# Designing a minibinder for an Actinomycetes HEAT repeat protein

The target, a HEAT repeat protein from Actinomycetes: MAKSQAELRAQLSDIEPDEHTYAGIGPEDVEALTALMHDEEGWLAARAVHALSRVDDGSARRAVRSAAESPRLEVAAAAASCAARLPGREADEVLARLLDDRRPAVRKVAVRSVTDRNASSLRRRVADLASSDDDPRIRDVAGRRSSSFTAD

The starting binder: NKINLDESDSDLSPETRNFMDLSNVLVVKALEGKSKEEAREFLSKLSRKQLKFLYRNVDDEEIKERVLEVLR

Folding the sequences together gives this model.
């Protein structure tokens, strides 16, 4: 049963969500969640992206991919943090985009979101960032992340 | 001011870590323009687990100081 935008807003509002925050959200909620992705409240917009990432639906996945291109920091960071929930090829495409984002905070989340399950080219990109990124904090995070990869 | 910050981020599940990384971005954004007192009030709403994760992973020294004040 579809939830109203107001019900979804209330459900997603907690500063620290728990295992129940995304309960009962399904394909019928995608339209309302996409609208909430544009909410002025940054917490809510980010949570809407995470909620969309949990819905097995093509329009939900498209919304998450579009979040990766957002000019809003919190929306793009949310796309990075939930990218692993996308099918593997889509996850790799989103993370590849976000590893090149102009905003260091987005790149940081993207670097930390790459795992052994991602494509080897993406893991190599993280390793390259350890020396090539303009931001010394990103170089440090990328170096630590790449040193923990075990798959090749 | 001895606070145990030795918990390793590598012990967190990938889902939990990704959520907490996003939470850190949201906290930094929420604290923009806030006074020290407003920042402490906001941070006091976070769990100690999230506060420790924020301290270990945030780059802003003022935010780190506010977190320590709340953890004490």
């Amino acid at each position: 049963m579809a939830k109203s935008q107001a019900e979804l807003r209330a459900q997603l509002s907690d500063i620290e969500p728990d295992e129940h925050t995304y309960a009962g959200i399904g394909p019928e909620d995608v339209e309302a969640l996409t609208a909430l992705m544009h909410d002025e409240e940054g917490w809510l917009a980010a949570r809407a992206v995470h909620a969309l990432s949990r819905v097995d639906d093509g329009s939900a996945r498209r919304a998450v991919r579009s979040a990766a291109e957002s000019p809003r920091l919190e929306v793009a960071a949310a796309a990075a943090s939930c990218a692993a929930r996308l099918p593997g090829r889509e996850a790799d495409e989103v993370l590849a985009r976000l590893l090149d984002d102009r905003r260091p905070a987005v790149r940081k989340v993207a670097v930390r979101s790459v795992t052994d399950r991602n494509a080897s080219s993406l893991r190599r990109r993280v390793a390259d960032l350890a020396s090539s990124d303009d931001d010394p904090r990103i170089r440090d995070v990328a170096g630590r992340r790449s040193s923990s990869f075990t798959a090749d | 001011n001895k606070i145990n910050l030795d918990e390793s981020d590598s012990d967190l599940s990938p889902e939990t870590r990704n959520f907490m990384d996003l939470s850190n971005v949201l906290v930094v954004k929420a604290l923009e323009g806030k006074s020290k007192e407003e920042a402490r009030e906001f941070l006091s709403k976070l769990s100690r687990k999230q506060l420790k994760f924020l301290y270990r992973n945030v780059d802003d020294e003022e935010i780190k100081e506010r977190v320590l004040e709340v953890l004490r």

All structures and binding effects described here are predicted by computation, and none has been measured.

## The binder's first helix and position 57

What happens when the binder takes L22F, L26Y and V27L together? Predicted binding is reduced. F22 keeps the leucine's contacts with target A46, H50, A77 and A78 and adds S81. Y26 stays against target W43 and hydrogen-bonds to R47, but gives up A46 and E74, while L27 loses hold of W43. The larger side chains may fit this surface less snugly, though no single mutation can be blamed.

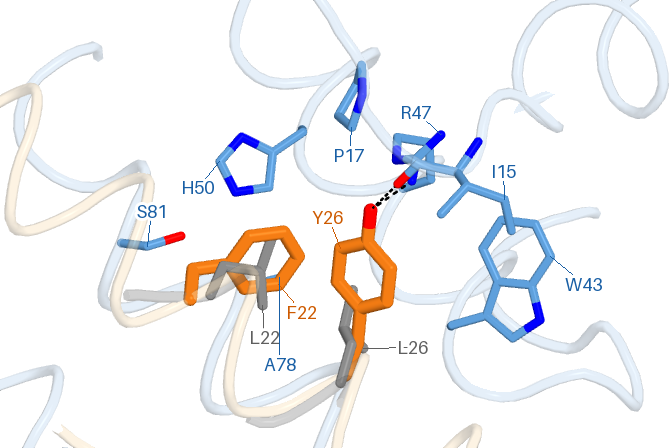
L22F and L26Y near target W43, R47, H50 and A78, with old side chains in gray, new ones in orange and target residues in blue. Only one of the repeated predictions is pictured each time, with dashes for its possible hydrogen bonds; only those that persist from model to model count as bonds in the text.

What does N57D do in the binder's third helix? Predicted binding is essentially unchanged. N57 hydrogen-bonds to target K108 through its backbone, whereas the aspartate forms salt bridges with K108 and R112. Binder D59 loses its own bridge to K108, so the gain and loss may cancel. The starting sequence remains the working design.

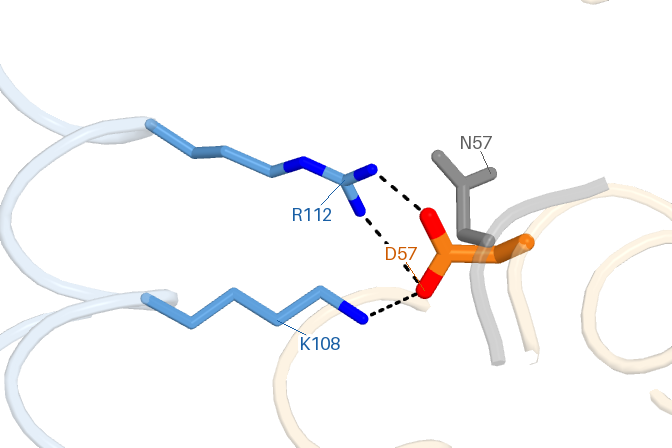
N57D with target K108 and R112.

How does a mutant with D9M, V25I and V27I fare? It comes out behind in the prediction, with no reliable placement on the target. In the working design, binder D9 only grazes target R112, V25 rests on L73 and A77, and V27 meets W43. Each isoleucine adds a carbon that may crowd these contacts, but the removal of D9's charge could also matter.

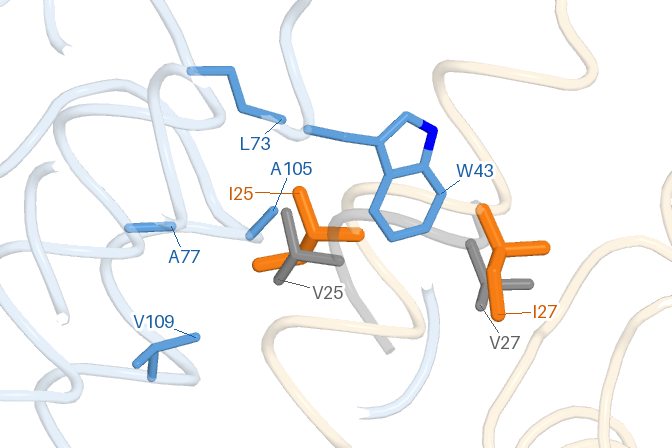
V25I and V27I with target W43, L73 and A77.

## Charged and polar contacts and their neighbors

What follows from D59Q, in a binder loop? The mutation is predicted to destabilize the complex, and the binding pose becomes uncertain. D59 forms salt bridges with target K108 and R137 and hydrogen-bonds to R137 through its backbone. Glutamine is longer and neutral, so it probably serves this positively charged patch less well.

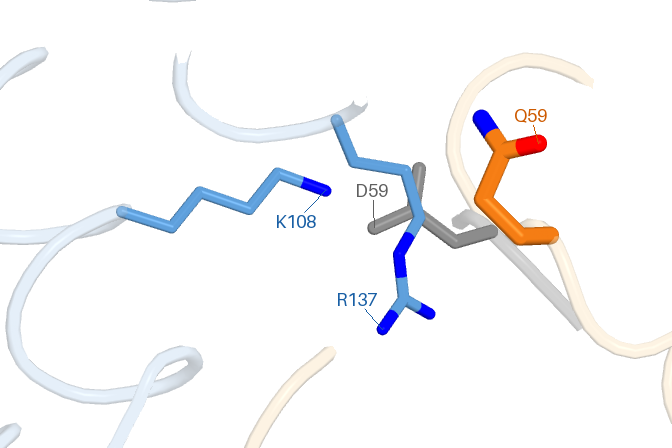
D59Q with target K108 and R137.

And E15Q, in the binder's first helix? Predicted binding is reduced. E15 pairs with target R54, while Q15 finds no lasting partner. Binder N18 also loses its hydrogen bond to target S81, and V25 slips off L73. Glutamine is nearly the same shape as glutamate, which suggests that the negative charge helps seat the helix.

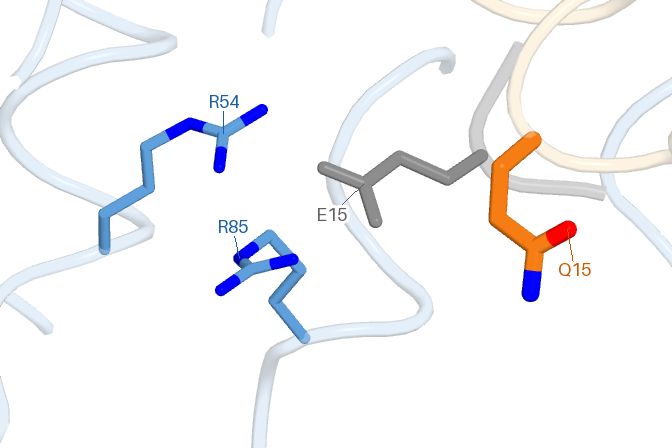
E15Q with target R54 and R85.

What is the combined effect of N18D, L26S and S47T? The mutant falls far behind in the prediction and cannot be placed with confidence. Binder N18 ordinarily hydrogen-bonds to the backbone of target S81, L26 covers W43, A46 and E74, and S47 hydrogen-bonds to E16. Aspartate lacks asparagine's donor group, serine removes most of leucine's nonpolar surface, and threonine adds a branch. Any of these could contribute.

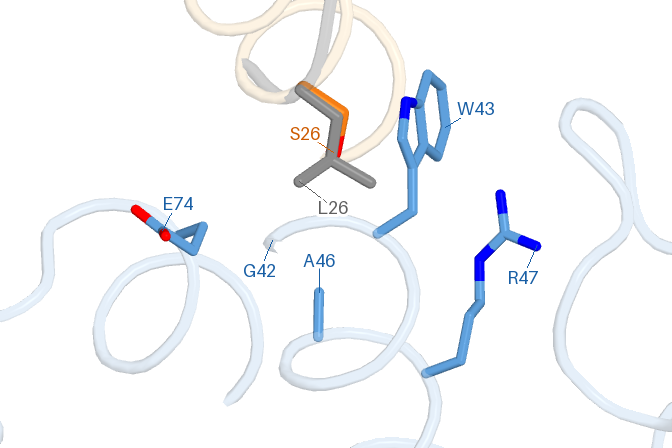
L26S laid onto the earlier design's pose, with target G42, W43, A46, R47 and E74.

How do L22R, N57Y and D59E fare together? They are predicted to destabilize the complex severely, leaving no dependable pose. Arginine brings a long, charged side chain to the alanine-rich target patch that binder L22 occupies, a plausible mismatch. The other mutations enlarge both binder residues that meet target K108, so the cause may be shared.

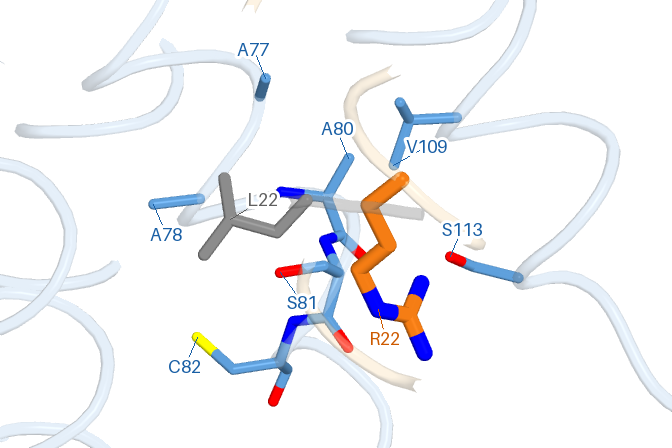
L22R laid onto the earlier design's pose, with target A77, A78, S81 and V109.

What about N57Q alone? Predicted binding is greatly reduced, and the binder's placement is unclear. N57's hydrogen bond to target K108 uses backbone atoms that glutamine also has, so the contacts do not explain the loss. Since aspartate is tolerated here, side-chain length may matter.

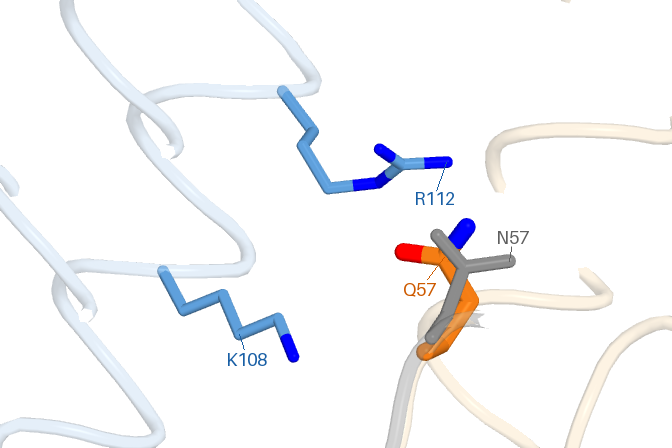
N57Q laid onto the earlier design's pose, with target K108 and R112.

## The helical face and the patch around target I15

What does F19M change? Predicted binding is greatly improved. Methionine lies against target P17, just as phenylalanine does. Elsewhere, binder K29 gains contact with target E74, and binder L46 with I15. A slimmer, more flexible side chain may let the binder settle better, although both new contacts also appear in the weaker L22F, L26Y, V27L mutant and cannot be the whole explanation. F19M is carried into the working design.

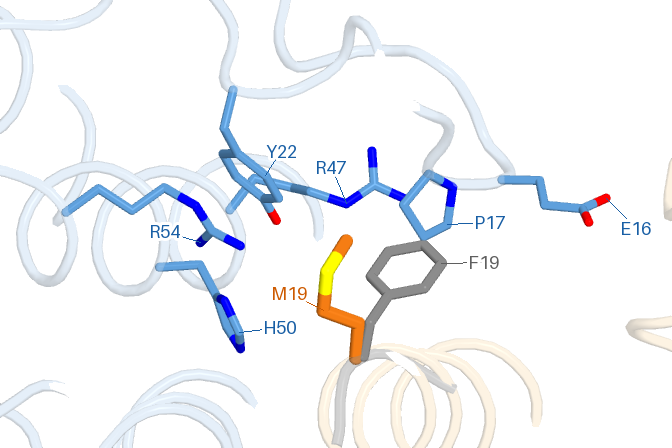
F19M with target E16, P17, Y22 and H50.

How does this design respond to N18L? The mutant comes out far behind in the prediction. Leucine leaves target S81 for R112 and S113, giving up the hydrogen bond to the S81 backbone. Salt bridges from binder D9 to target R112 and from D59 to K108 also disappear, though D59 gains one to R137. The cost may lie in this wider rearrangement as much as at position 18.

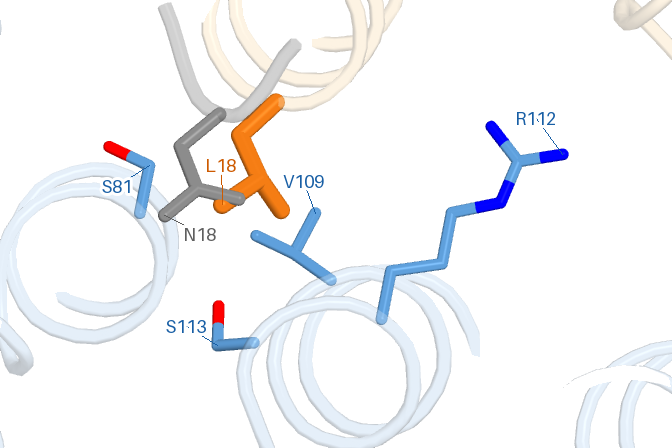
N18L with target S81, V109, R112 and S113.

Next, what comes of L26F, K29N and A30I? Predicted binding drops sharply, and no trustworthy pose emerges. Binder L26 and K29 both contact target E74 in the working design, while A30 only brushes W43. The mutant adds bulk at both positions facing W43 and removes a positive charge near E74, so crowding and poorer charge matching are both possible.

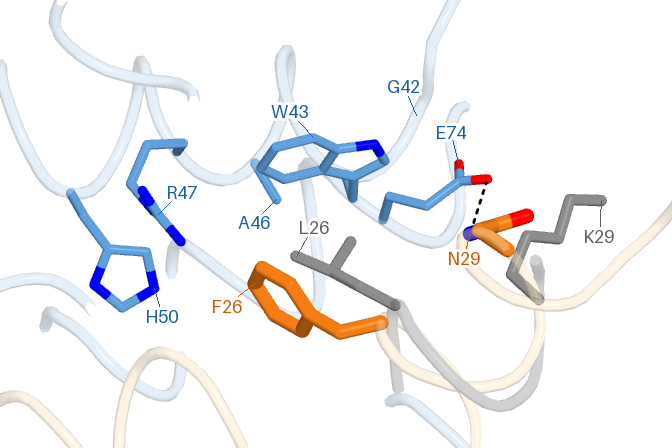
L26F and K29N with target W43, A46 and E74.

What does K45I do in the binder's second helix? It leaves predicted binding about level. Lysine and isoleucine both lean on target I15, which suggests that this contact uses lysine's hydrocarbon stem and has little need of its charge. The working design keeps K45.

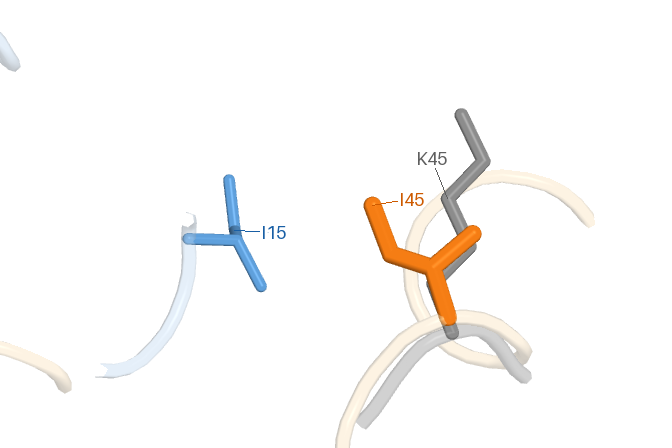
K45I with target I15.

Returning to the first helix, how does N18H fare? It is predicted to destabilize the complex substantially. Histidine touches target S81 and S113 but does not reproduce asparagine's hydrogen bond, and neighboring binder R17 stops resting against R112. In this design, the ring may disturb the local fit despite being polar.

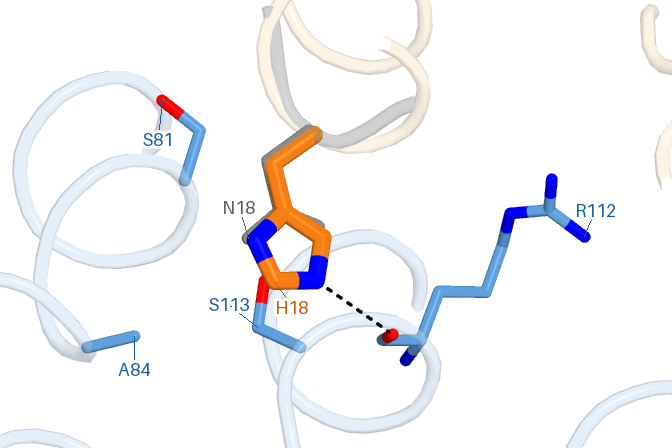
N18H with target S81, A84, R112 and S113.

What happens with L22V, L26W and L46S? Predicted binding is greatly reduced. The shorter V22 keeps target H50, A77 and A78 but misses A46. W26 also loses A46, lying instead against G42, W43 and E74. In the binder's loop, serine abandons leucine's contacts with target I15 and E16. A new salt bridge from binder K29 to E74 apparently cannot offset the lost nonpolar contact.

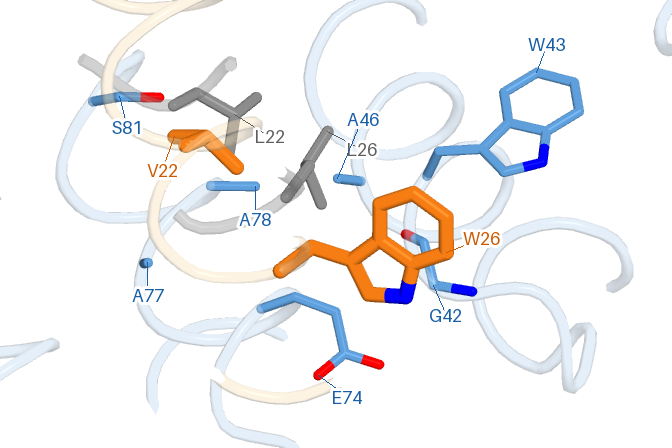
L22V and L26W with target G42, W43, A46, A77 and A78.

What of D21E, L22H and V27A? This mutant lands far behind in the prediction, without a convincing bound arrangement. Glutamate keeps the charge with which binder D21 pairs with target R112, but changes its reach. Histidine brings polarity to the target's alanine patch, and A27 offers W43 less surface than valine. Their separate effects are unknown.

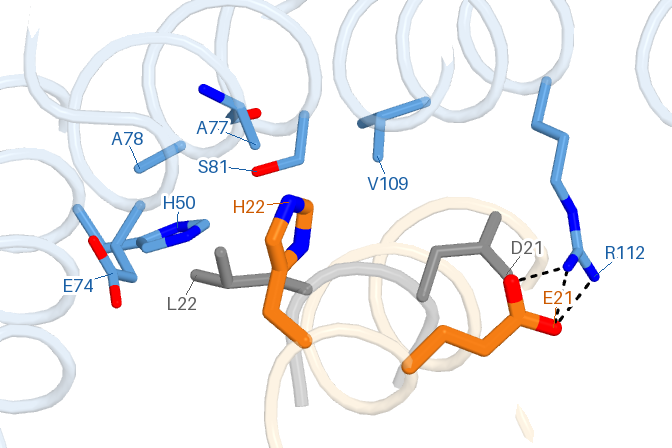
L22H and D21E with target H50, A77, A78 and R112.

## The binder's loops and the surface near target S113

How do L46I, Q50M and D59E act together? They are predicted to destabilize the complex markedly. Binder I46 keeps target I15 but loses E16, and M50 only skims E16, where glutamine sits against it. E59 bridges to target R137 in place of K108. Salt bridges from binder D9 to R112 and E15 to R54 vanish too, so the penalty may be spread across the interface.

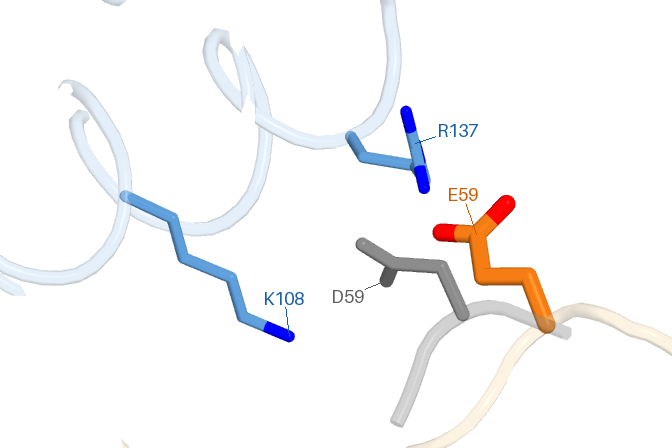
D59E with target K108 and R137.

What results from L22Y, K45A and L46E? Predicted binding is much reduced, and the pose is unresolved. Tyrosine may be too large for the surface around target A77 and A78. Alanine shortens one binder contact with target I15, while glutamate replaces another with a negative charge close to target E16. Each is a plausible liability.

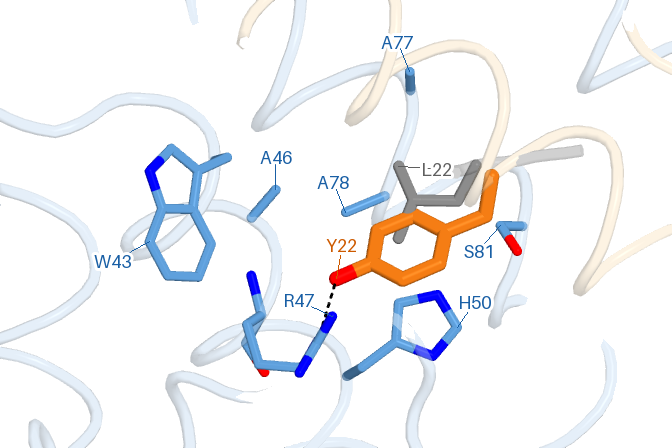
L22Y with target A46, H50, A77, A78 and S81.

What do P14M, L46F and Q50Y do? The mutant comes out ahead in the prediction. Binder P14 has no regular target partner, whereas methionine reaches S113 and T115. F46 keeps target I15 and trades E16 for W43, a suitable neighbor for an aromatic ring. Y50 makes only glancing contact with E16, and binder M19 leaves P17. The new contacts at 14 and 46 may account for the gain, but neither is tested alone. All three mutations join the working design.

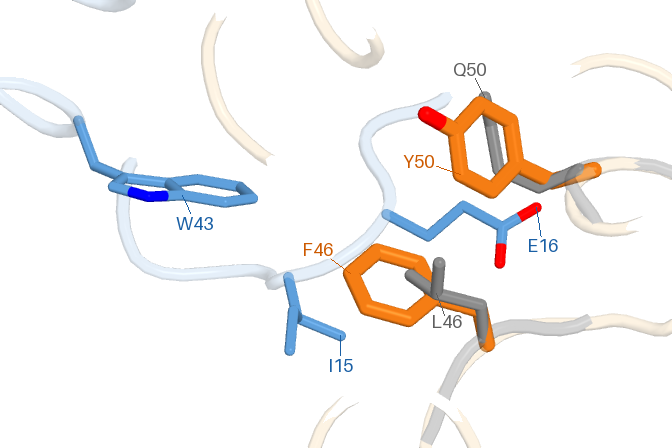
L46F and Q50Y with target I15, E16 and W43.

What does N18L do on this background? Predicted binding is about the same. Leucine again gives up the hydrogen bond, but now stays against target S81 as well as S113, and binder M19 gains contact with H50. The earlier penalty therefore seems to depend on the surrounding residues, perhaps including nearby M14. The working design keeps N18.

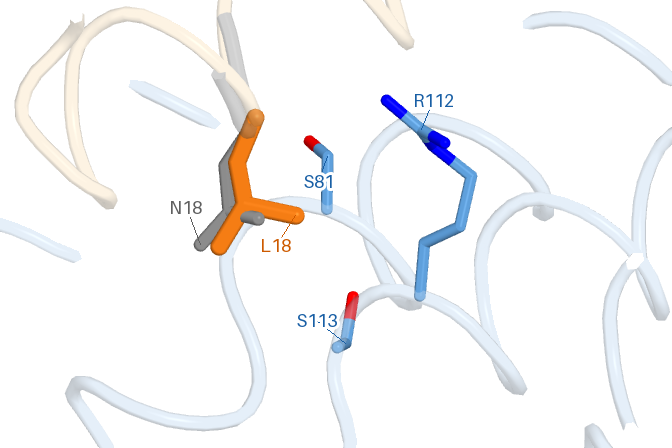
N18L with target S81, R112 and S113.

## What this target wants from a binder

The best design carries P14M, F19M, L46F and Q50Y. It comes out far ahead of the start in the prediction, with a confidently modelled interface.

Its sequence: NKINLDESDSDLSMETRNMMDLSNVLVVKALEGKSKEEAREFLSKFSRKYLKFLYRNVDDEEIKERVLEVLR

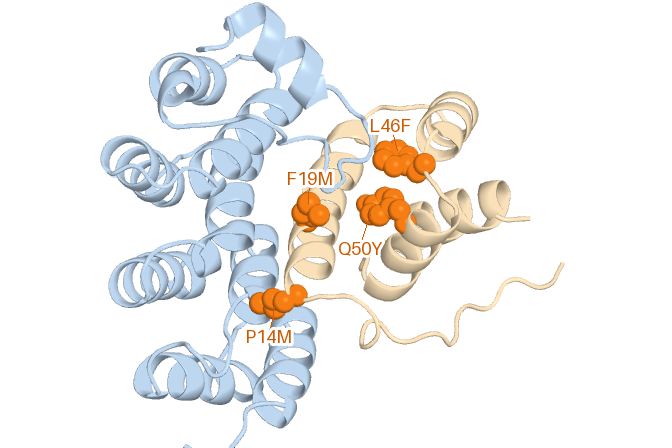
The whole final complex, with the target in pale blue, the binder in pale orange and side chains that differ from the start as orange spheres.

The predictions favor medium-sized nonpolar side chains along the binder's first helix: L22 on target A46, A77 and A78, V25 on L73 and A77, L26 on W43, A46 and E74, and V27 on W43. Every mutant that alters these positions falls behind, although each carries several mutations. Methionine in place of phenylalanine at binder position 19 is the clearest single predicted gain. M14 against target S113 and T115 and F46 against I15 and W43 are favored as a set with Y50. Binder position 45 accepts lysine or isoleucine against I15.

Around this core, the predictions favor acidic binder residues facing the target's positive charges: E15 for R54 and R85, and D59 for K108. D9 and D21 pair with target R112, and S47 hydrogen-bonds to E16, though none of those three is tested alone. Binder position 57 appears to need a short side chain, asparagine or aspartate. At 18, asparagine against target S81 is the most consistent choice, with leucine tolerated only in the final background.

The predictions argue against neutralizing binder E15 or D59, lengthening residue 57, or placing histidine at 18. More tentatively, they disfavor bulky or polar replacements for L22 and L26, and small polar or acidic residues at binder position 46.